# Fitting a minibinder to a plant leucine-rich repeat protein

A tryptophan sits in a surface loop of our target, offering its broad aromatic ring to any protein that comes near. The target is a disease resistance R13L4/SHOC-2-like LRR domain-containing protein from Escallonia rubra, and the sequence used here may be just one domain of it.

Target sequence: MACRANEEGEEHAHMESAVQRRIHGTYLHCAITGNLSPDVWSLESLETLDLSENRLVGMLSAVLSNMKNLRELVLDDNSFSGSIQSTIGHLKELKELYVHANSFSHNLLEELGNLQNLQSLDLRVNLFSGNFPSSLGNLTSLLYFDASQNRFTGPVFPEIGNLMVLRTIDLSWNSLSGSLPATIGKLRGLRY

Starting minibinder, 64 residues: MEMPKFKNKEDLDDYFDQRFKFWTEAYKKMVLNAKDEEDAKEIKKEFEEMKEENKKKHEEYRKQ

In silico complex, binder last:
């Protein structure tokens, strides 16, 4: 197993236990395996947590709600599983949530709509299912929404018309049904 | 927007077909929601640009 820190000067201080991040929101790219220590989710000063391209497993901890300054959470390319729990909605400062290429499952919960500063939501290549919650229409800062390659069902939610600044969307490769809601016609910034 | 990994040309064709159908429907609803004739003309121009871009990207990826 190879592990490389991306933060000079702190590489060796953070390799002896569960993945740890500097207060300044740096990230660690290495082949870390297993469950992430709950203590990582308690680093309340972090603004950026990037654990992408590791071999992490397990579920997001409910202690995650303590990361009140978090603006960017990147978990891409791991083996995280389970649902994105309601406590995600406590991250009021969150602007970017990237969970591409994991094993996340179950439906999205209504509390995801509490992330009113969220600008980027990347759920691509997971096992998410069920219908989109109507509360996603509360994400009025959202610019980028990729939910492709999941198991989402049902129609696209009509509240999508509330996402007035949305620029890009990809809902391909799901099990969605019905025609697009007429409200999508309000989204004049939306670009192919 | 990151492109999917395609297992074969059937998957690639399906991806671009699904995107074409989605955006065709989206643009038609935008035309219906247009505030005036000038707005509708602009939306229709964007629709033609989308069709060309989708076709171009589809052909580009098919050659790989």

That tryptophan is W173. The target site also includes an acidic D170, a hydrophobic stretch made of I169, L180, I184 and L190, the arginines R124 and R188, and a tyrosine, Y192. The binder meets them with an N-terminal loop and two helices.

Every structure and outcome here comes from comparing computer predictions of the interface, not from measurements. Each mutant is built on the best design so far and judged against it.

## 1. M50F

The binder's M50, in helix 2, rests against target Y192. With phenylalanine in its place, the modelled interaction gets stronger, and M50F is carried forward.

F50 touches the same tyrosine, so the gain plausibly comes from pairing two aromatic rings. It comes despite the loss of polar links from binder R19, N33 and N54 to target D170, G185 and Y192, respectively.

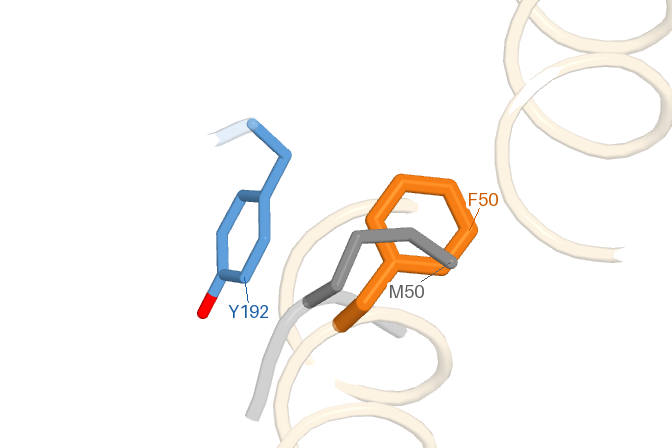
M50F beside target Y192, with the old side chain in gray, the new one in orange and the target in blue. These views use one predicted model apiece and draw its polar contacts as dashes; the text follows the consensus of the predictions, so the two can differ.

## 2. E53D

Binder E53, a turn further along helix 2, also leans on target Y192. Shortening it to aspartate leaves predicted affinity about the same, and the mutant is set aside. D53 keeps both the charge and the contact, so the extra carbon appears to matter little.

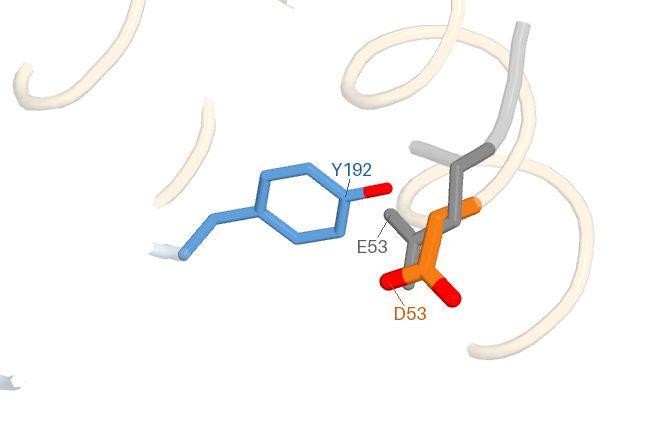
E53D beside target Y192.

## 3. D14E, W23H, M30Y and N33D

All four mutations fall in helix 1. Binder D14 grazes target W173, W23 lies across I169, L190, R191 and Y192, M30 meets G185, R188 and L190, and N33 touches G185.

The mutant comes out far behind in the prediction and cannot be placed reliably on the target. Trading tryptophan for a smaller, more polar histidine may uncover hydrophobic surface, but the other mutations could share the blame.

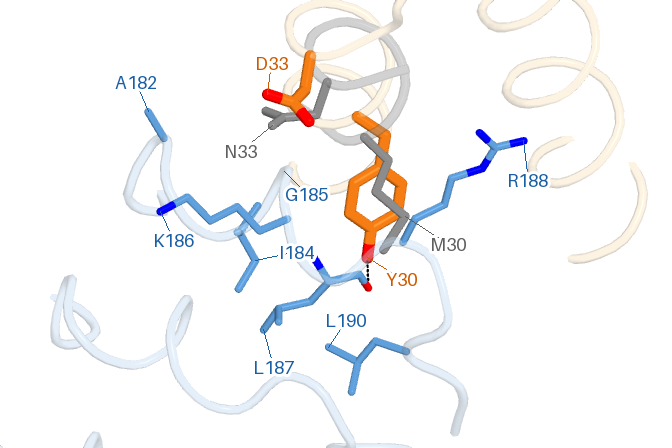
M30Y and N33D near target I184, G185, R188 and L190.

## 4. D11H, R19Q, N33D and E53D

In helix 1, binder D11 touches target W173, R19 only brushes Y192, and N33 sits against G185. In helix 2, E53 contacts Y192. Predicted affinity rises when all four change, and this mutant, which retains M50F, becomes the best design so far.

H11, D33 and D53 keep their predecessors' partners, while Q19 now hydrogen bonds to target D170 and S172. An amide can both donate and accept hydrogen bonds, which makes Q19 an appealing explanation, though no mutant isolates it.

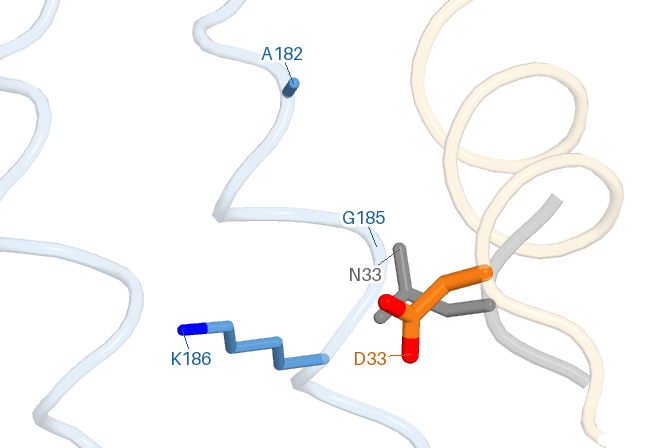
N33D near target A182, G185 and K186.

## 5. K29L

Binder K29, in helix 1, lies against target A182 and I184. Leucine performs about equally in silico, so lysine stays.

L29 keeps those contacts and adds target L180, while binder F22 loses touch with I184. Lysine's hydrocarbon stem may already supply the nonpolar surface this spot can use.

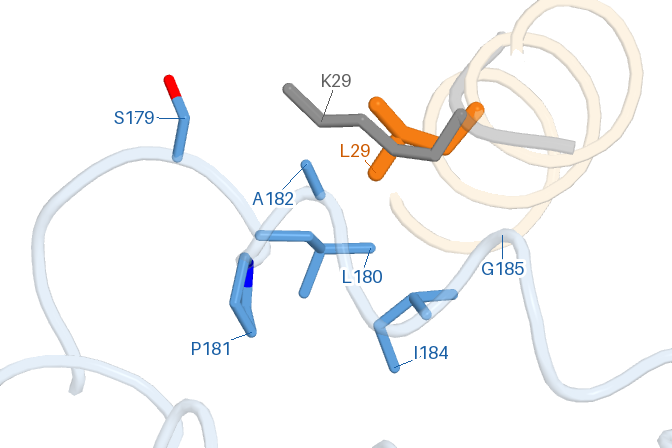
K29L among target L180, A182 and I184.

## 6. K35E

This mutation reverses a charge in the loop between the binder's helices, where K35 has no lasting contact with the target. The modelled interaction is essentially unchanged, and the mutation is not kept. E35 finds no steady partner either, which probably explains the indifference.

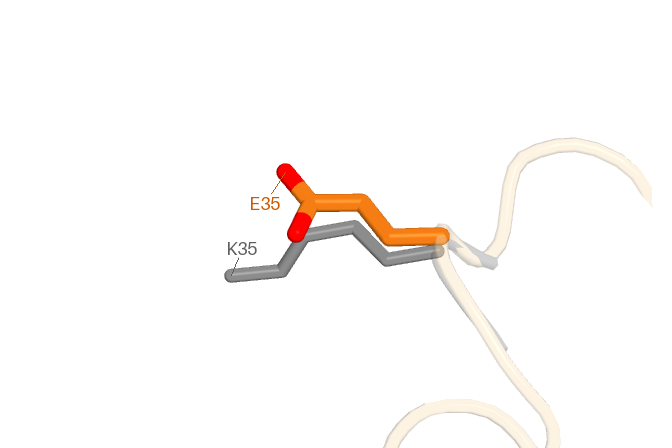
K35E, with no target residue near enough to draw.

## 7. Y15S, K29R, M30N and D39W

In helix 1, binder Y15 hydrogen bonds to target D170 and rests on S172 and W173, K29 touches A182 and I184, and M30 meets G185 and R188. In helix 2, D39 forms a salt bridge with R188.

The combination is computed to be strongly unfavorable, and no trustworthy arrangement of the complex emerges. It removes an aromatic ring, a nonpolar side chain and a charge pair at once, and any of these losses could matter.

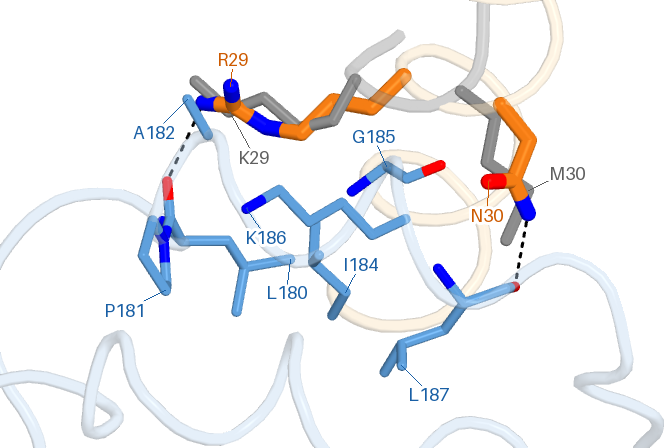
K29R and M30N near target L180, A182, I184 and G185.

## 8. F6V, D14H, W23E and D33N

Binder F6, in the N-terminal loop, touches target W173, and D14 hydrogen bonds to it. W23 covers target I169 and L190 through Y192, while D33 meets G185.

Predicted affinity falls sharply, leaving the binder's position uncertain. W23E is a natural suspect because it puts a charge against hydrophobic side chains, although weaker support around target W173 could contribute.

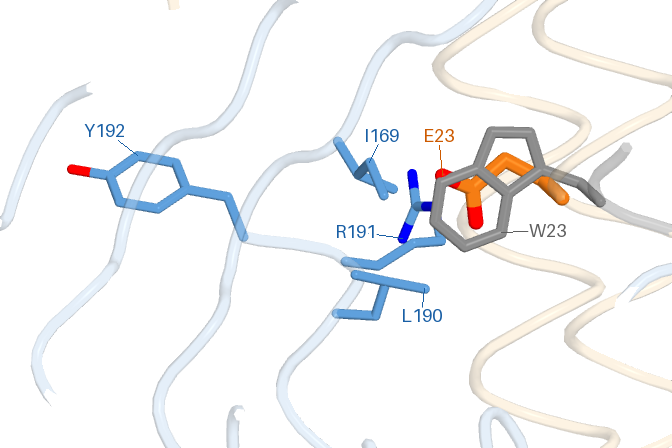
W23E facing target I169, L190, R191 and Y192.

## 9. E25K

Binder E25, in helix 1, lies along target S179 and L180 and hydrogen bonds to the L180 backbone. With lysine there, the modelled interaction gets much weaker.

K25 still touches L180, but the hydrogen bond is gone and the binder shifts. Its P4 and F6 leave target W173, and its E2 loses a salt bridge to R124. New contacts with target Y144, R124 and T168 do not compensate. A carboxylate can accept a hydrogen bond from a backbone NH and lysine's side chain cannot, so E25 may help hold the helix in register. The reversed charge may also play a part.

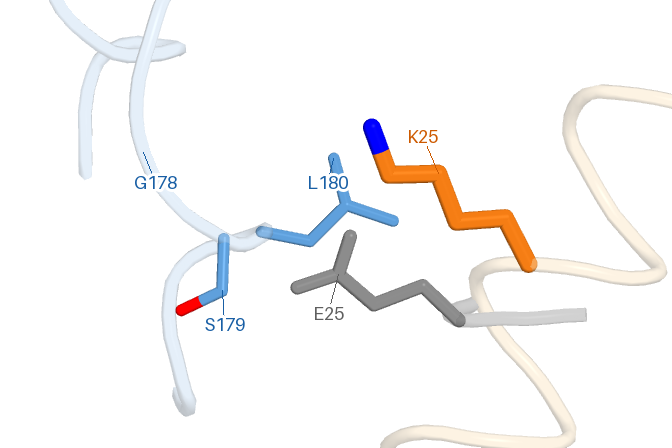
E25K beside target G178, S179 and L180.

## 10. E49H

Binder E49, in helix 2, only skims target Y192. Histidine comes out level in the prediction and is not adopted. H49 is just as marginal, suggesting that this position lies at the fringe of the interface. An added contact between binder E2 and target R124 brings no evident benefit.

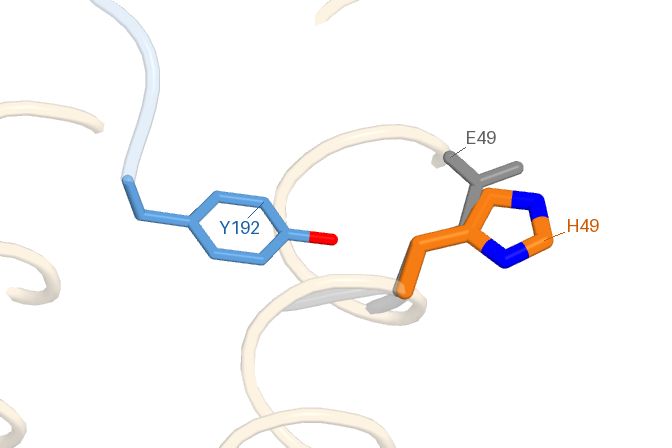
E49H near target Y192.

## 11. H11I, W23T, E49S and D53Y

Binder H11 touches target W173, and W23 spans I169, L190, R191 and Y192. D53 also contacts Y192, which E49 grazes.

This mutant underperforms badly in silico, with no dependable binding geometry. Threonine is much smaller than tryptophan and less suited to a helix. Suspicion again falls on the loss of W23, though again it does not change alone.

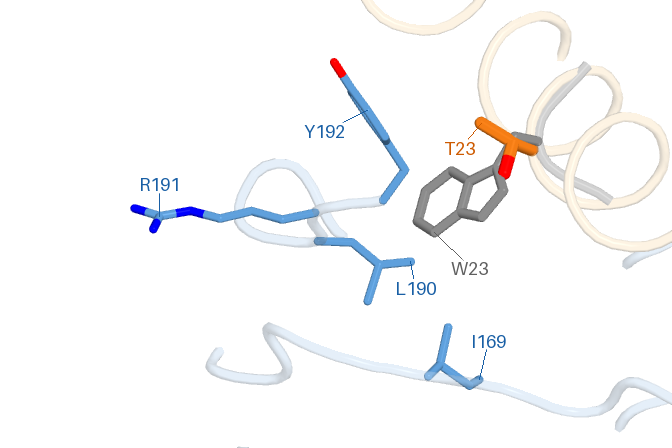
W23T laid onto the earlier design's pose, with target I169, L190, R191 and Y192.

## 12. E2F, E25Q, A26H and D33G

Binder E2 pairs with target R124, and E25 touches S179 and holds the L180 backbone. A26 lightly contacts L180 and I184, and D33 meets G185.

Predicted affinity drops steeply, and the complex is too uncertain for its contacts to be read. Histidine may be too bulky for the space at position 26, and glycine may loosen the end of helix 1, but these effects cannot be separated from the loss of the two glutamates.

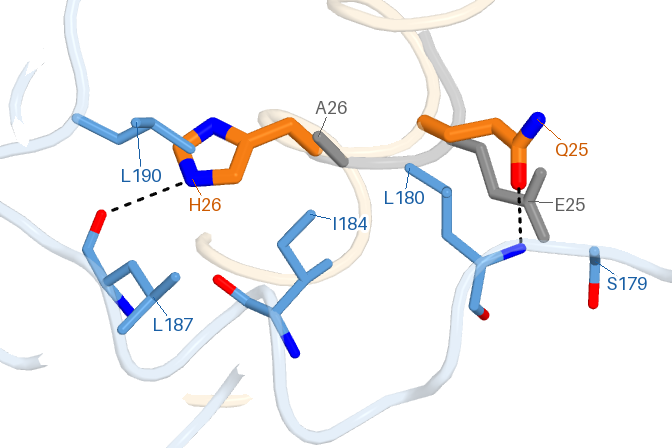
A26H and E25Q near target S179, L180 and I184.

## 13. P4L

Binder P4, in the N-terminal loop, sits against target W173. The leucine mutant comes out behind in the prediction.

L4 makes no steady target contact, despite being larger and hydrophobic. Proline rings often stack on tryptophan, and proline also stiffens the backbone, so the mutation probably costs both a good fit and some loop order.

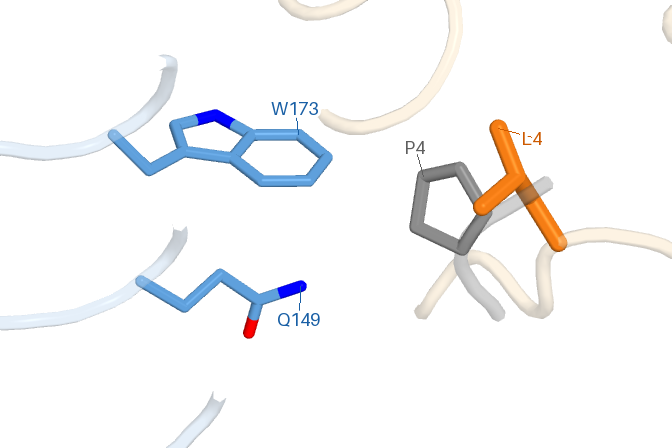
P4L near target Q149 and W173.

## 14. M1F, E2Q, W23Y and K29L

Binder M1 stretches over target Y144, D146, T168, I169 and D170, and E2 pairs with R124. W23 covers I169 and L190 through Y192, while K29 touches A182 and I184. Together the mutations are computed to be roughly neutral, and the best design so far stands.

F1 retains target Y144, D146 and T168, Q2 makes a backbone hydrogen bond to R124, Y23 keeps only Y192, and L29 adds L180. Binder N54 and K57 gain contact with Y192, while F22 loses I184 and E25 loses both S179 and its hydrogen bond.

Gains may be offsetting losses. In this setting at least, another large aromatic can stand in for W23, and the E25 hydrogen bond is dispensable.

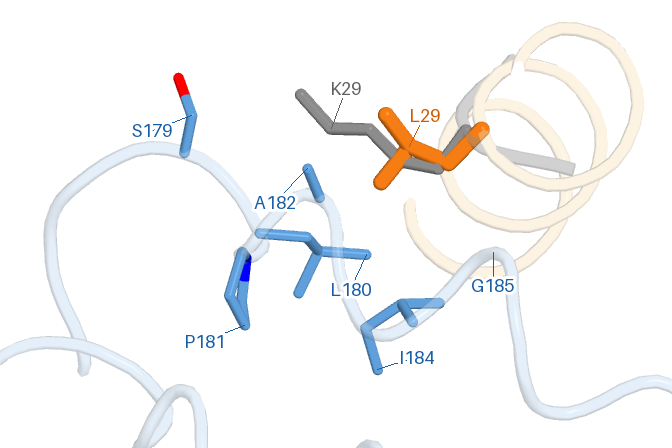
K29L beside target L180, P181, A182 and I184.

## 15. Y15H, Q19K, Y27K and F50I

Binder Y15 and Q19 both hydrogen bond to target D170 and contact S172, with Y15 also resting on W173. Y27 brushes target Y192, and F50 lies against it. The modelled interaction gets far weaker.

H15 makes only glancing contacts, and K19 turns to the target's I169 backbone and Y192. K27 has no steady partner, and I50 merely skims L190 and R191. Binder P4 and F6 also lose W173, though D14 and K29 gain some contact. Losing the bonds to D170 and the ring pairing with Y192 is a likely cause.

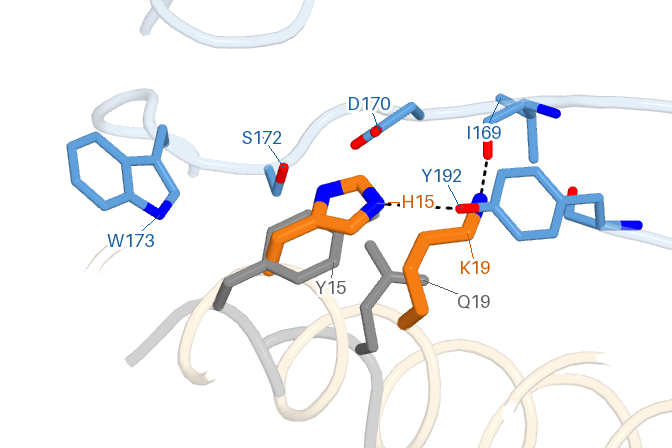
Y15H and Q19K with target I169, D170, S172, W173 and Y192.

## 16. Y15F, E25M, E49M and F50H

Binder Y15 hydrogen bonds to target D170, and E25 to the L180 backbone. F50 contacts target Y192, with E49 at its edge.

The mutant trails by a wide margin in the prediction and has no well-defined position on the target. The F15 and M25 side chains cannot make those hydrogen bonds, and H50 offers a smaller, more polar ring, so several losses may add up.

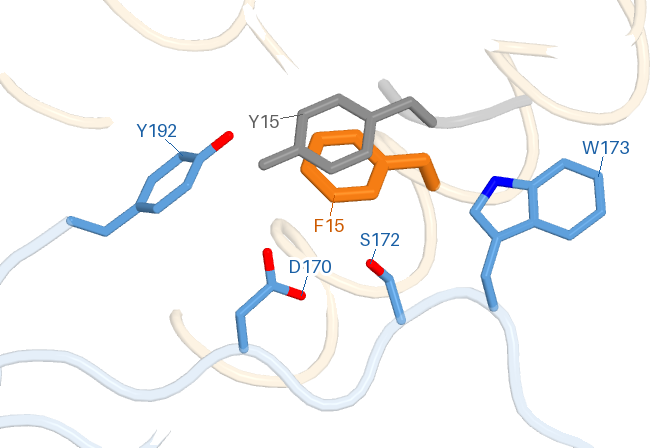
Y15F near target D170, S172, W173 and Y192.

## 17. A26D

The small binder residue A26, in helix 1, just reaches target L180 and I184. Aspartate is computed to be highly unfavorable, and the binder can no longer be placed with confidence.

The likely problem is a charge pushed against hydrophobic side chains, where it would shed water without gaining a partner. A residue with little contact can still occupy a demanding position.

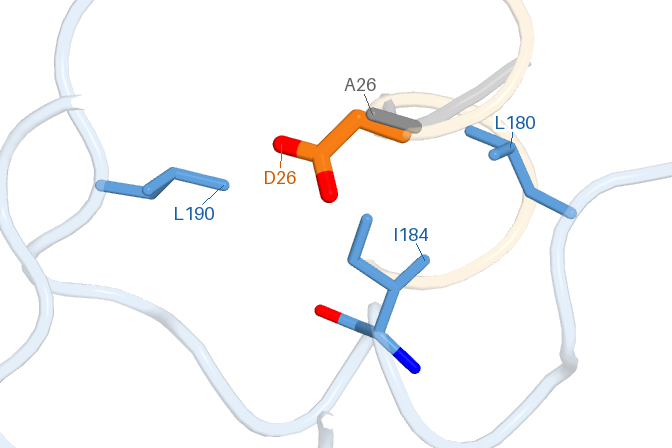
A26D laid onto the earlier design's pose, with target L180, I184 and L190.

## What this target wants from a binder

The best design overall is mutant 4, carrying D11H, R19Q, N33D, M50F and E53D. It far outperforms the starting design in silico, and its interface is predicted with confidence.

Final sequence: MEMPKFKNKEHLDDYFDQQFKFWTEAYKKMVLDAKDEEDAKEIKKEFEEFKEDNKKKHEEYRKQ

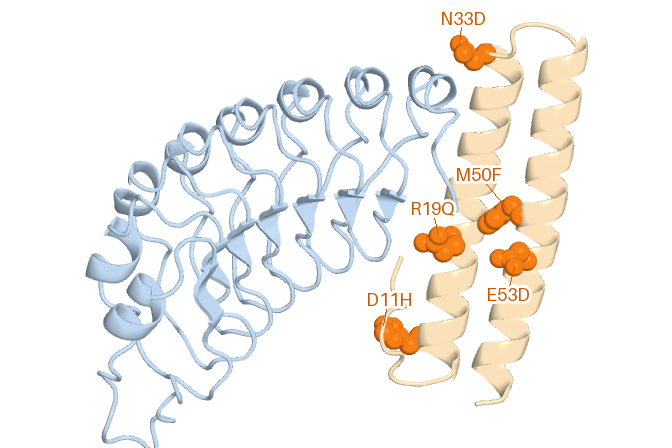
The final complex, with the target in pale blue, the binder in pale orange and the side chains that differ from the start as orange spheres.

The predictions favor a binder that surrounds target W173 with rings, here P4, F6, H11 and Y15, with the most direct evidence for the proline. Next door, target D170 and S172 appear to suit neutral hydrogen-bonding side chains such as binder Y15 and Q19.

Over the target's hydrophobic stretch, the favored design places the large aromatics F22 and W23, a small nonpolar A26, and E25 beside the L180 backbone. Against target Y192, phenylalanine is predicted to serve better than methionine at binder position 50. Binder E2 and D39 pair with the target's R124 and R188, though neither is tested alone.

The predictions argue against aspartate at binder position 26, lysine at 25 and leucine at 4. Small or charged residues at 23 and replacements for Y15 also look risky, on the weaker evidence of combined mutations. Positions 29, 35, 49 and 53 each tolerate the single mutation tried, making them the likeliest places to vary the binder at little cost in predicted affinity.